A tyrosine on a loop of NadR, a transcription repressor from Bacillota, marks the site addressed here by a 73-residue minibinder. Every structure and every effect on binding below is inferred by computation, not measured.

The target sequence is: MNSTERRNSIIKMLTESSNPISGLYLANELNVSRQIIVGDVALLRASGVDIIATPKGYILNKQNSTEAYLIKTIACKHSRDVIEDELNTIVDEGSTVVNVIVEHPVYGQLTGDLHLSSRRDVAEFLNKMHSDAVNPLSQLTDGIHLHTIKCKDEKEYNNVLKVLRDKNYLL

The starting binder is: SRKMTLPEMKRFLRREFERALRESGGGDVTVVVDLAKLGGADDPDREEVIRFFLRFFAYEYDVDVTIRILPPQ

Modelled complex:
Amino acid sequence: MNSTERRNSIIKMLTESSNPISGLYLANELNVSRQIIVGDVALLRASGVDIIATPKGYILNKQNSTEAYLIKTIACKHSRDVIEDELNTIVDEGSTVVNVIVEHPVYGQLTGDLHLSSRRDVAEFLNKMHSDAVNPLSQLTDGIHLHTIKCKDEKEYNNVLKVLRDKNYLL
Amino acid sequence: SRKMTLPEMKRFLRREFERALRESGGGDVTVVVDLAKLGGADDPDREEVIRFFLRFFAYEYDVDVTIRILPPQ
Repeated sequence: MNSTERRNSIIKMLTESSNPISGLYLANELNVSRQIIVGDVALLRASGVDIIATPKGYILNKQNSTEAYLIKTIACKHSRDVIEDELNTIVDEGSTVVNVIVEHPVYGQLTGDLHLSSRRDVAEFLNKMHSDAVNPLSQLTDGIHLHTIKCKDEKEYNNVLKVLRDKNYLL
Repeated sequence: SRKMTLPEMKRFLRREFERALRESGGGDVTVVVDLAKLGGADDPDREEVIRFFLRFFAYEYDVDVTIRILPPQ
């Protein structure tokens, strides 16, 4: 399989999947090293293929999904010591935390992609960030940040809002 | 000279991160950011933005990153 055929196979696998596919899984399926997969994804992105990298693997960004779901942006304010409970509250209702958006007083909105769907995802994210001297969620703002969340429907969204409000996490 | 916009800075930092990732063989990476190439002085706010993006890229690609920011000299 030449490199062009391999990259087409990556696109096909990502197109057919609704879940992230890990770089290791791609490497094993295509009988190449993980390094080769990283390079292939970089080349595909450079050519305009909208591949999103997450800790669970790669996703092809599908703008015209036929599945009905709700995308909402919420504003949160709380101390950084409860960030895990905030994120867990959202995923426990069945929603996905797509990103975090922080307002920088000089640079405007900074967006970090997350795609958190479970308590395990939340713990892995916070572990990775806590091993770092800089916490990107709270040091750039006065405890204020936004999330884009993906909900199944309005009922799920309203449940998320209700619990966050009851905990005083909503701005 | 004109400061980079956030989208321009994010694209630049992603390219630098992906280069370092390829050079590391897909493992842990070191990214060296030369502030002279970003057209500005050493600015704590800009360093915070640079660290924000590179930390999220490290999370995105599931690798550890070491960030070295060089002053514009």

That tyrosine, the target's Tyr107, meets binder residues Leu6, Met9, Asp45, Arg46 and Val49. Along the binder's second helix, Phe52, Phe56 and Tyr59 cover a largely nonpolar target surface that includes Leu110, Leu114 and Phe125. This binder is our first working design.

What happens when we give it F56N+Y61E? It is predicted to bind much more weakly. Binder Phe56 lies against the target's Val100, Leu114 and Phe125, while Tyr61 has no steady partner. With both made polar, the binder cannot be reliably placed. Lost nonpolar contact is a plausible cause, though either edit could contribute.

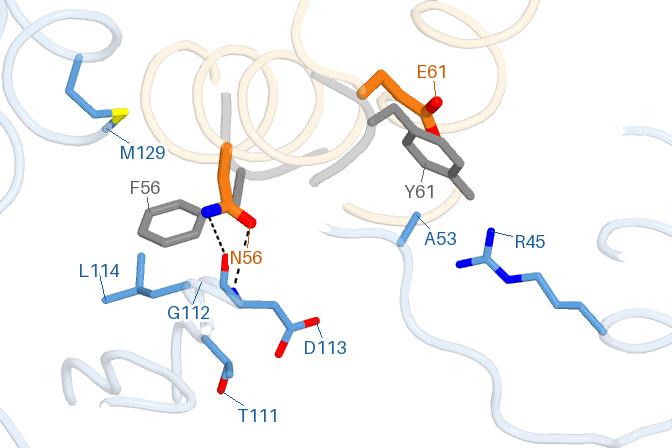
F56N+Y61E, with old side chains gray, new ones orange, and target residues including Arg45, Leu114 and Met129 blue. Dashes in these pictures mark polar contacts in a single prediction; the text goes by what most predictions agree on, which may be fewer bonds.

How does M9W+D43M+V63E fare? Predicted binding is about the same, and the working design stays. Binder Met43 settles against target Tyr107, but Trp9 only grazes it. Glu63 trades a backbone hydrogen bond to target Lys128 for a salt bridge with target Arg34. Gains and losses may cancel.

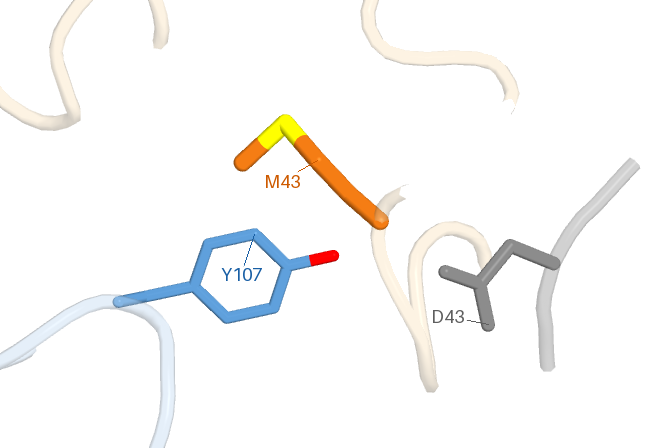
D43M beside target Tyr107, with the old binder laid onto the new pose.

And V63D alone? The modelled interface deteriorates sharply. Where valine's backbone bonds to target Lys128, aspartate leaves no dependable pose. Glutamate is tolerated in the previous design, so charge alone seems an unlikely cause; perhaps the shorter side chain cannot reach target Arg34.

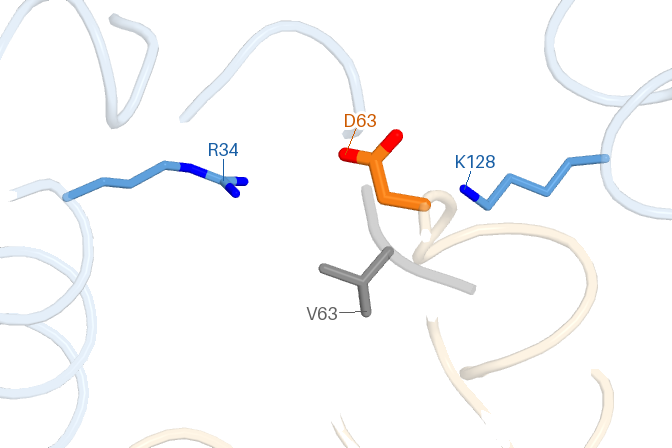
V63D laid onto the earlier pose, with target Arg34 and Lys128.

What would you expect from E18A+D45F+F52H? This design is expected to be a weaker binder. Binder Ala18 picks up target Ala42, but Phe45 lacks aspartate's contact with Tyr107. His52 hydrogen-bonds to the target's Thr111 backbone while giving up neighbours such as Val102, Pro136 and Leu140. A polar ring may suit that greasy patch less well.

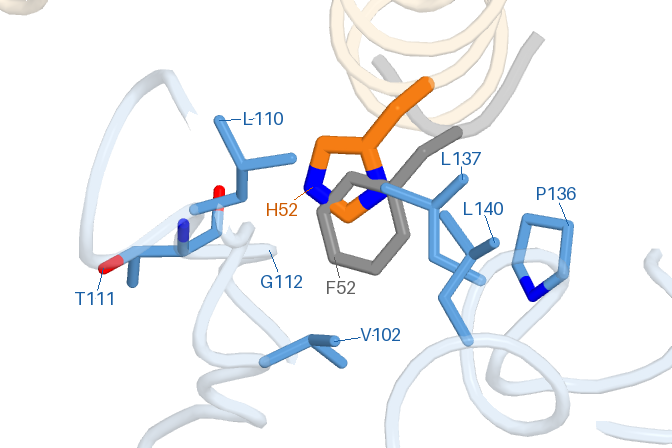
F52H among target Val102, Leu110, Thr111, Pro136 and Leu140.

Does R14Q+F53Y make a difference? The modelled interface holds level, and neither edit is kept. Binder Tyr53 rests more fully on target Leu110 and Gln14 brushes target Arg45, but Phe52 loses target Leu140.

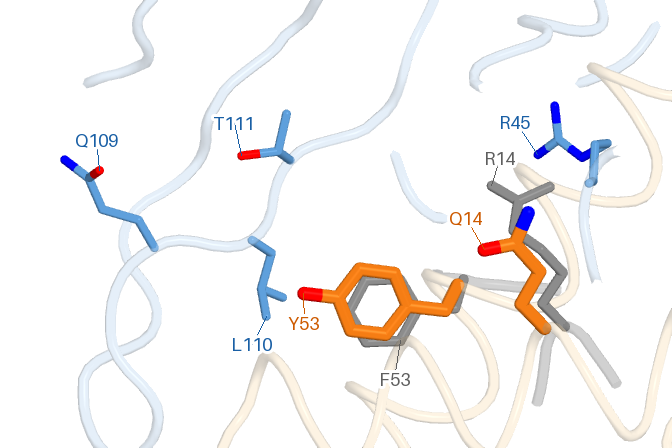
R14Q+F53Y with target Arg45, Gln109, Leu110 and Thr111.

Where does F56Q+Y59M take us? It is predicted to bind more weakly. Both binder rings had covered the target's Leu114 and Phe125. Now the pose shifts, with Gln56 bonding to the target's Asp113 backbone and Met59 meeting its Pro55. The hydrogen bond apparently does not repay the lost packing.

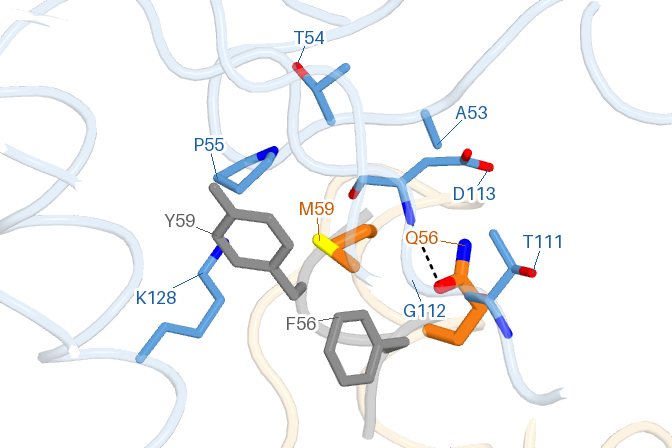
F56Q+Y59M near target Pro55, Gly112, Asp113 and Lys128.

What about L6Y+G25A+D45E? The modelled interface deteriorates. Binder Tyr6 adds contacts with target Gln109 and Thr111, and position 25 still has no steady partner. Glu45 hydrogen-bonds to target His104 but leaves Val106 and Tyr107, while binder Phe52 loses target Val102 and Gly112. Those losses may outweigh the gains.

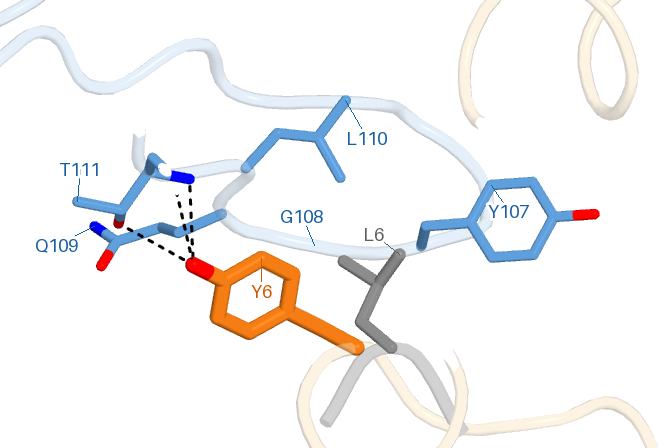
L6Y beside the target stretch from Tyr107 to Thr111.

How does the binder respond to D45A+R55F? It is predicted to bind more tightly, and this becomes the working design. Binder Arg55 had formed a salt bridge with target Asp132; Phe55 instead nestles against the target's Phe125, Lys128, Met129 and Pro136. Ala45 retains only target Val106. Burying nonpolar surface is the likely benefit, although the edits are not tested separately.

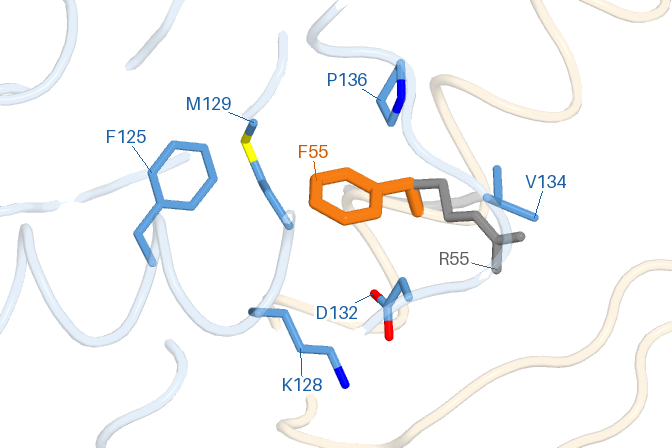
R55F among target Phe125, Lys128, Met129, Asp132 and Pro136.

What does F56M+Y59F+E60Q do on that background? The modelled interface improves, and all three edits carry forward. Binder Met56 still covers the target's Gly112, Leu114 and Phe125, and Phe59 adds its Leu116. Gln60 removes a negative charge near target Asp113 and hydrogen-bonds to that residue's backbone. Nonpolar packing and relief from repulsion may both help.

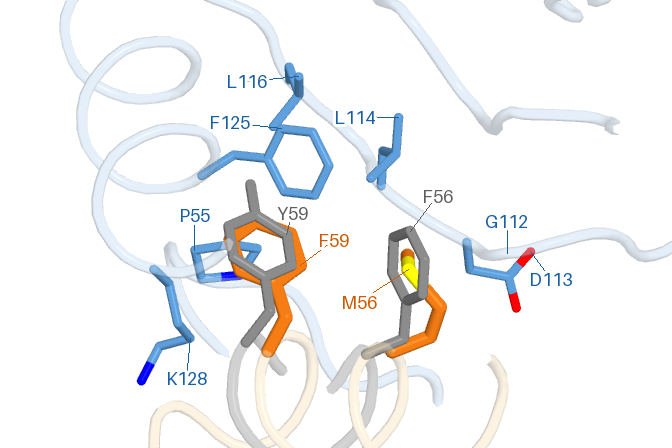
F56M+Y59F with target Pro55, Leu114, Leu116 and Phe125.

What does V63E do by itself? Predicted binding is essentially unchanged, so valine stays. Binder Glu63 keeps the backbone bond to target Lys128 and adds a salt bridge with target Arg34. Such a pair may earn little more than it costs to pull the charges from water.

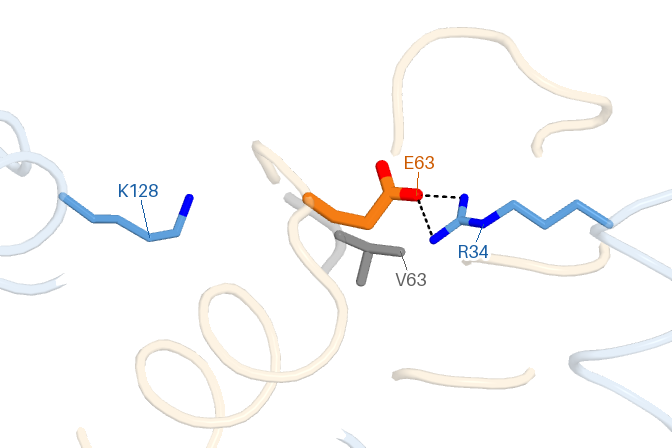
V63E with target Arg34 and Lys128.

How would you judge E48A+F52L+M56R? It is expected to be a far weaker binder. In the working design, Glu48 hydrogen-bonds to target His104, Phe52 covers target Val102 and Leu110, and Met56 covers target Leu114. After the edits, no convincing pose emerges. Arginine's charge on a nonpolar surface is one suspect, alongside the lost ring and hydrogen bond.

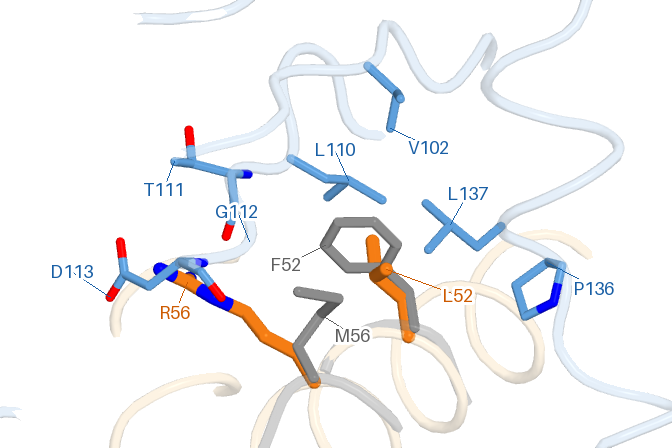
F52L+M56R laid onto the earlier pose, near target Val102, Leu110, Gly112 and Asp113.

And the single edit R46M? The result is expected to be a stronger binder and becomes the working design. Both side chains lie against target Tyr107, so the contacts do not explain the gain. Methionine may offer the ring a similar surface without the burden of a charge.

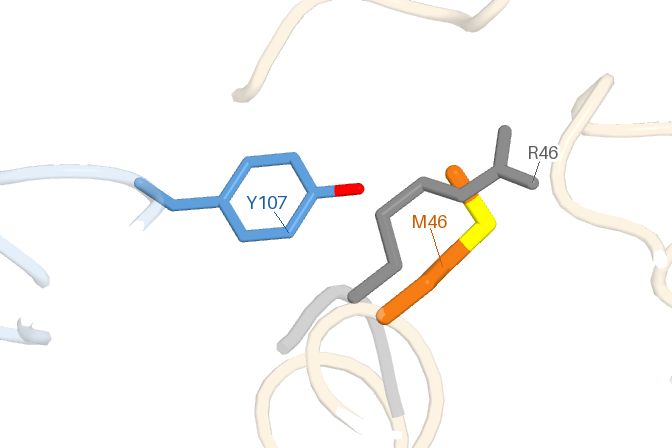
R46M beside target Tyr107.

What follows from K3F+D43R+D62L? This design is predicted to bind more weakly. Binder Asp43's hydrogen bond to target Tyr107 disappears, as does Lys3's light touch there. Leu62 leaves target Pro55 and only skims the target's Arg34 and Thr54, while binder Gln60 loses its bond to Asp113. The cost may be spread across these sites.

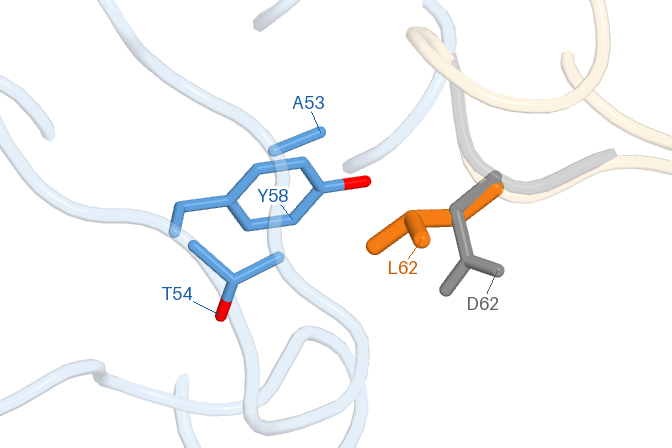
D62L near target Ala53, Thr54 and Tyr58, with the old binder laid onto the new pose.

How does E18D+V63L turn out? The modelled interface deteriorates greatly. Binder Glu18 forms a salt bridge with target Arg45 that Asp18 lacks, probably for want of reach. Leu63 meets target Val38 but loses the backbone bond to Lys128. Even chemically conservative edits can upset the geometry.

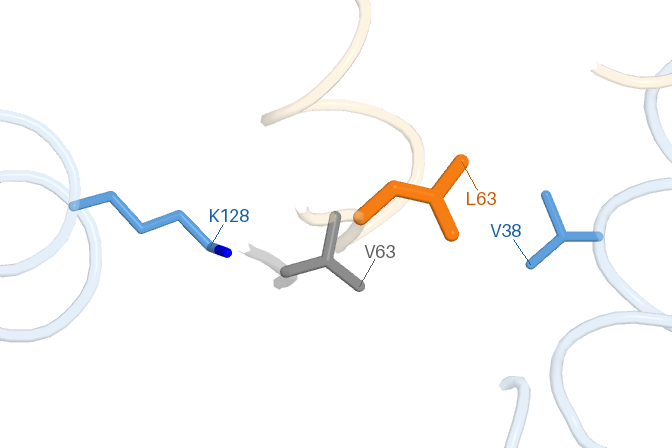
V63L with target Val38 and Lys128.

What do you make of M46Q+R51H? It is predicted to bind far more weakly. Unlike methionine, binder Gln46 scarcely reaches target Tyr107, while position 51 keeps target Val134. The binder also loses Asp43's bond to Tyr107 and Phe55's contact with Phe125. A loosened hold on the tyrosine may contribute, but His51 cannot be cleared.

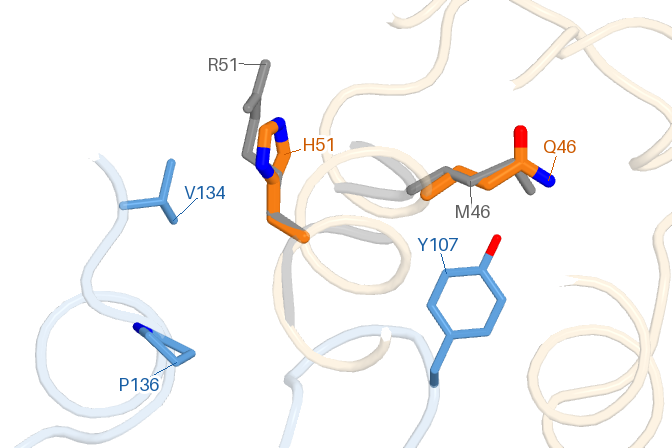
M46Q+R51H with target Tyr107, Val134 and Pro136.

Where does M46Y+A58Q+F59D lead? This design is expected to be a much weaker binder. Binder Tyr46 still meets target Tyr107, and position 58 still only brushes Lys128. Asp59, however, keeps just Phe125 of phenylalanine's target partners, losing Pro55, Leu114, Leu116 and Lys128. A short, charged side chain on that mostly nonpolar patch is the likeliest problem.

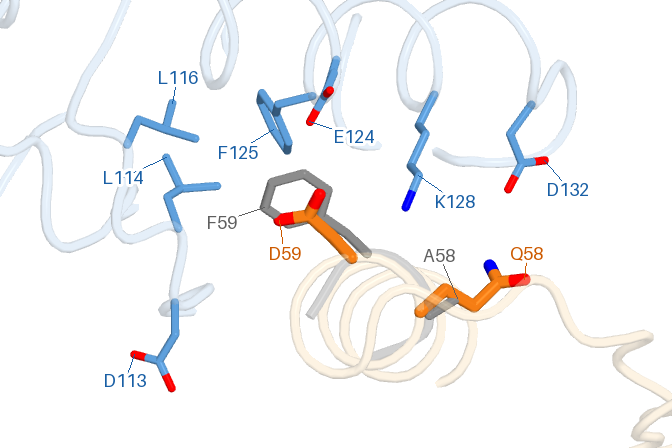
A58Q+F59D near target Leu114, Leu116, Phe125 and Lys128.

The best design overall carries D45A+R46M+R55F+F56M+Y59F+E60Q. It is predicted to bind much more tightly than the start, with a confidently modelled interface.

Its sequence is: SRKMTLPEMKRFLRREFERALRESGGGDVTVVVDLAKLGGADDPAMEEVIRFFLFMFAFQYDVDVTIRILPPQ

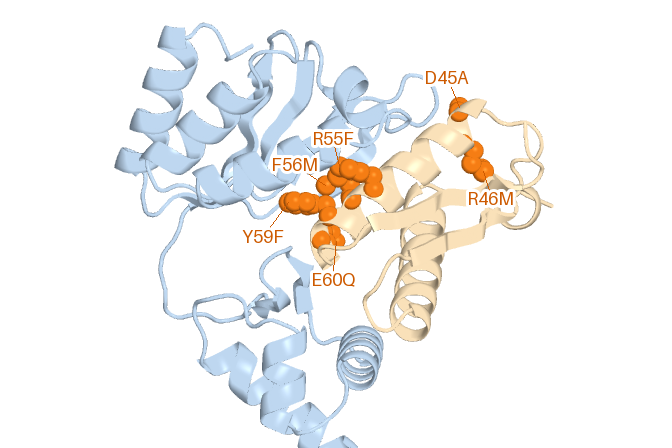
The whole final complex, with the target pale blue, the binder pale orange, and side chains that differ from the start as orange spheres.

So what does NadR want from a binder? The predictions favor a nonpolar face on the binder's second helix: Phe52 over the target's Val102 and Leu110, with Phe55, Met56 and Phe59 covering the patch formed by its Leu114, Phe125 and Met129. Around target Tyr107, they favor binder Met46, the only gain traced to a single edit, accompanied by a small Ala45 and a hydrogen bond from Asp43.

At the rim, the favored binder places neutral Gln60 by target Asp113, reaches target Arg45 with Glu18, and bonds to target Lys128 through the backbone of Val63. The predictions argue against aspartate at binder position 63. From combined edits only, they also argue against shortening Glu18, putting glutamine at 46, or placing polar or charged side chains at 52, 56 and 59.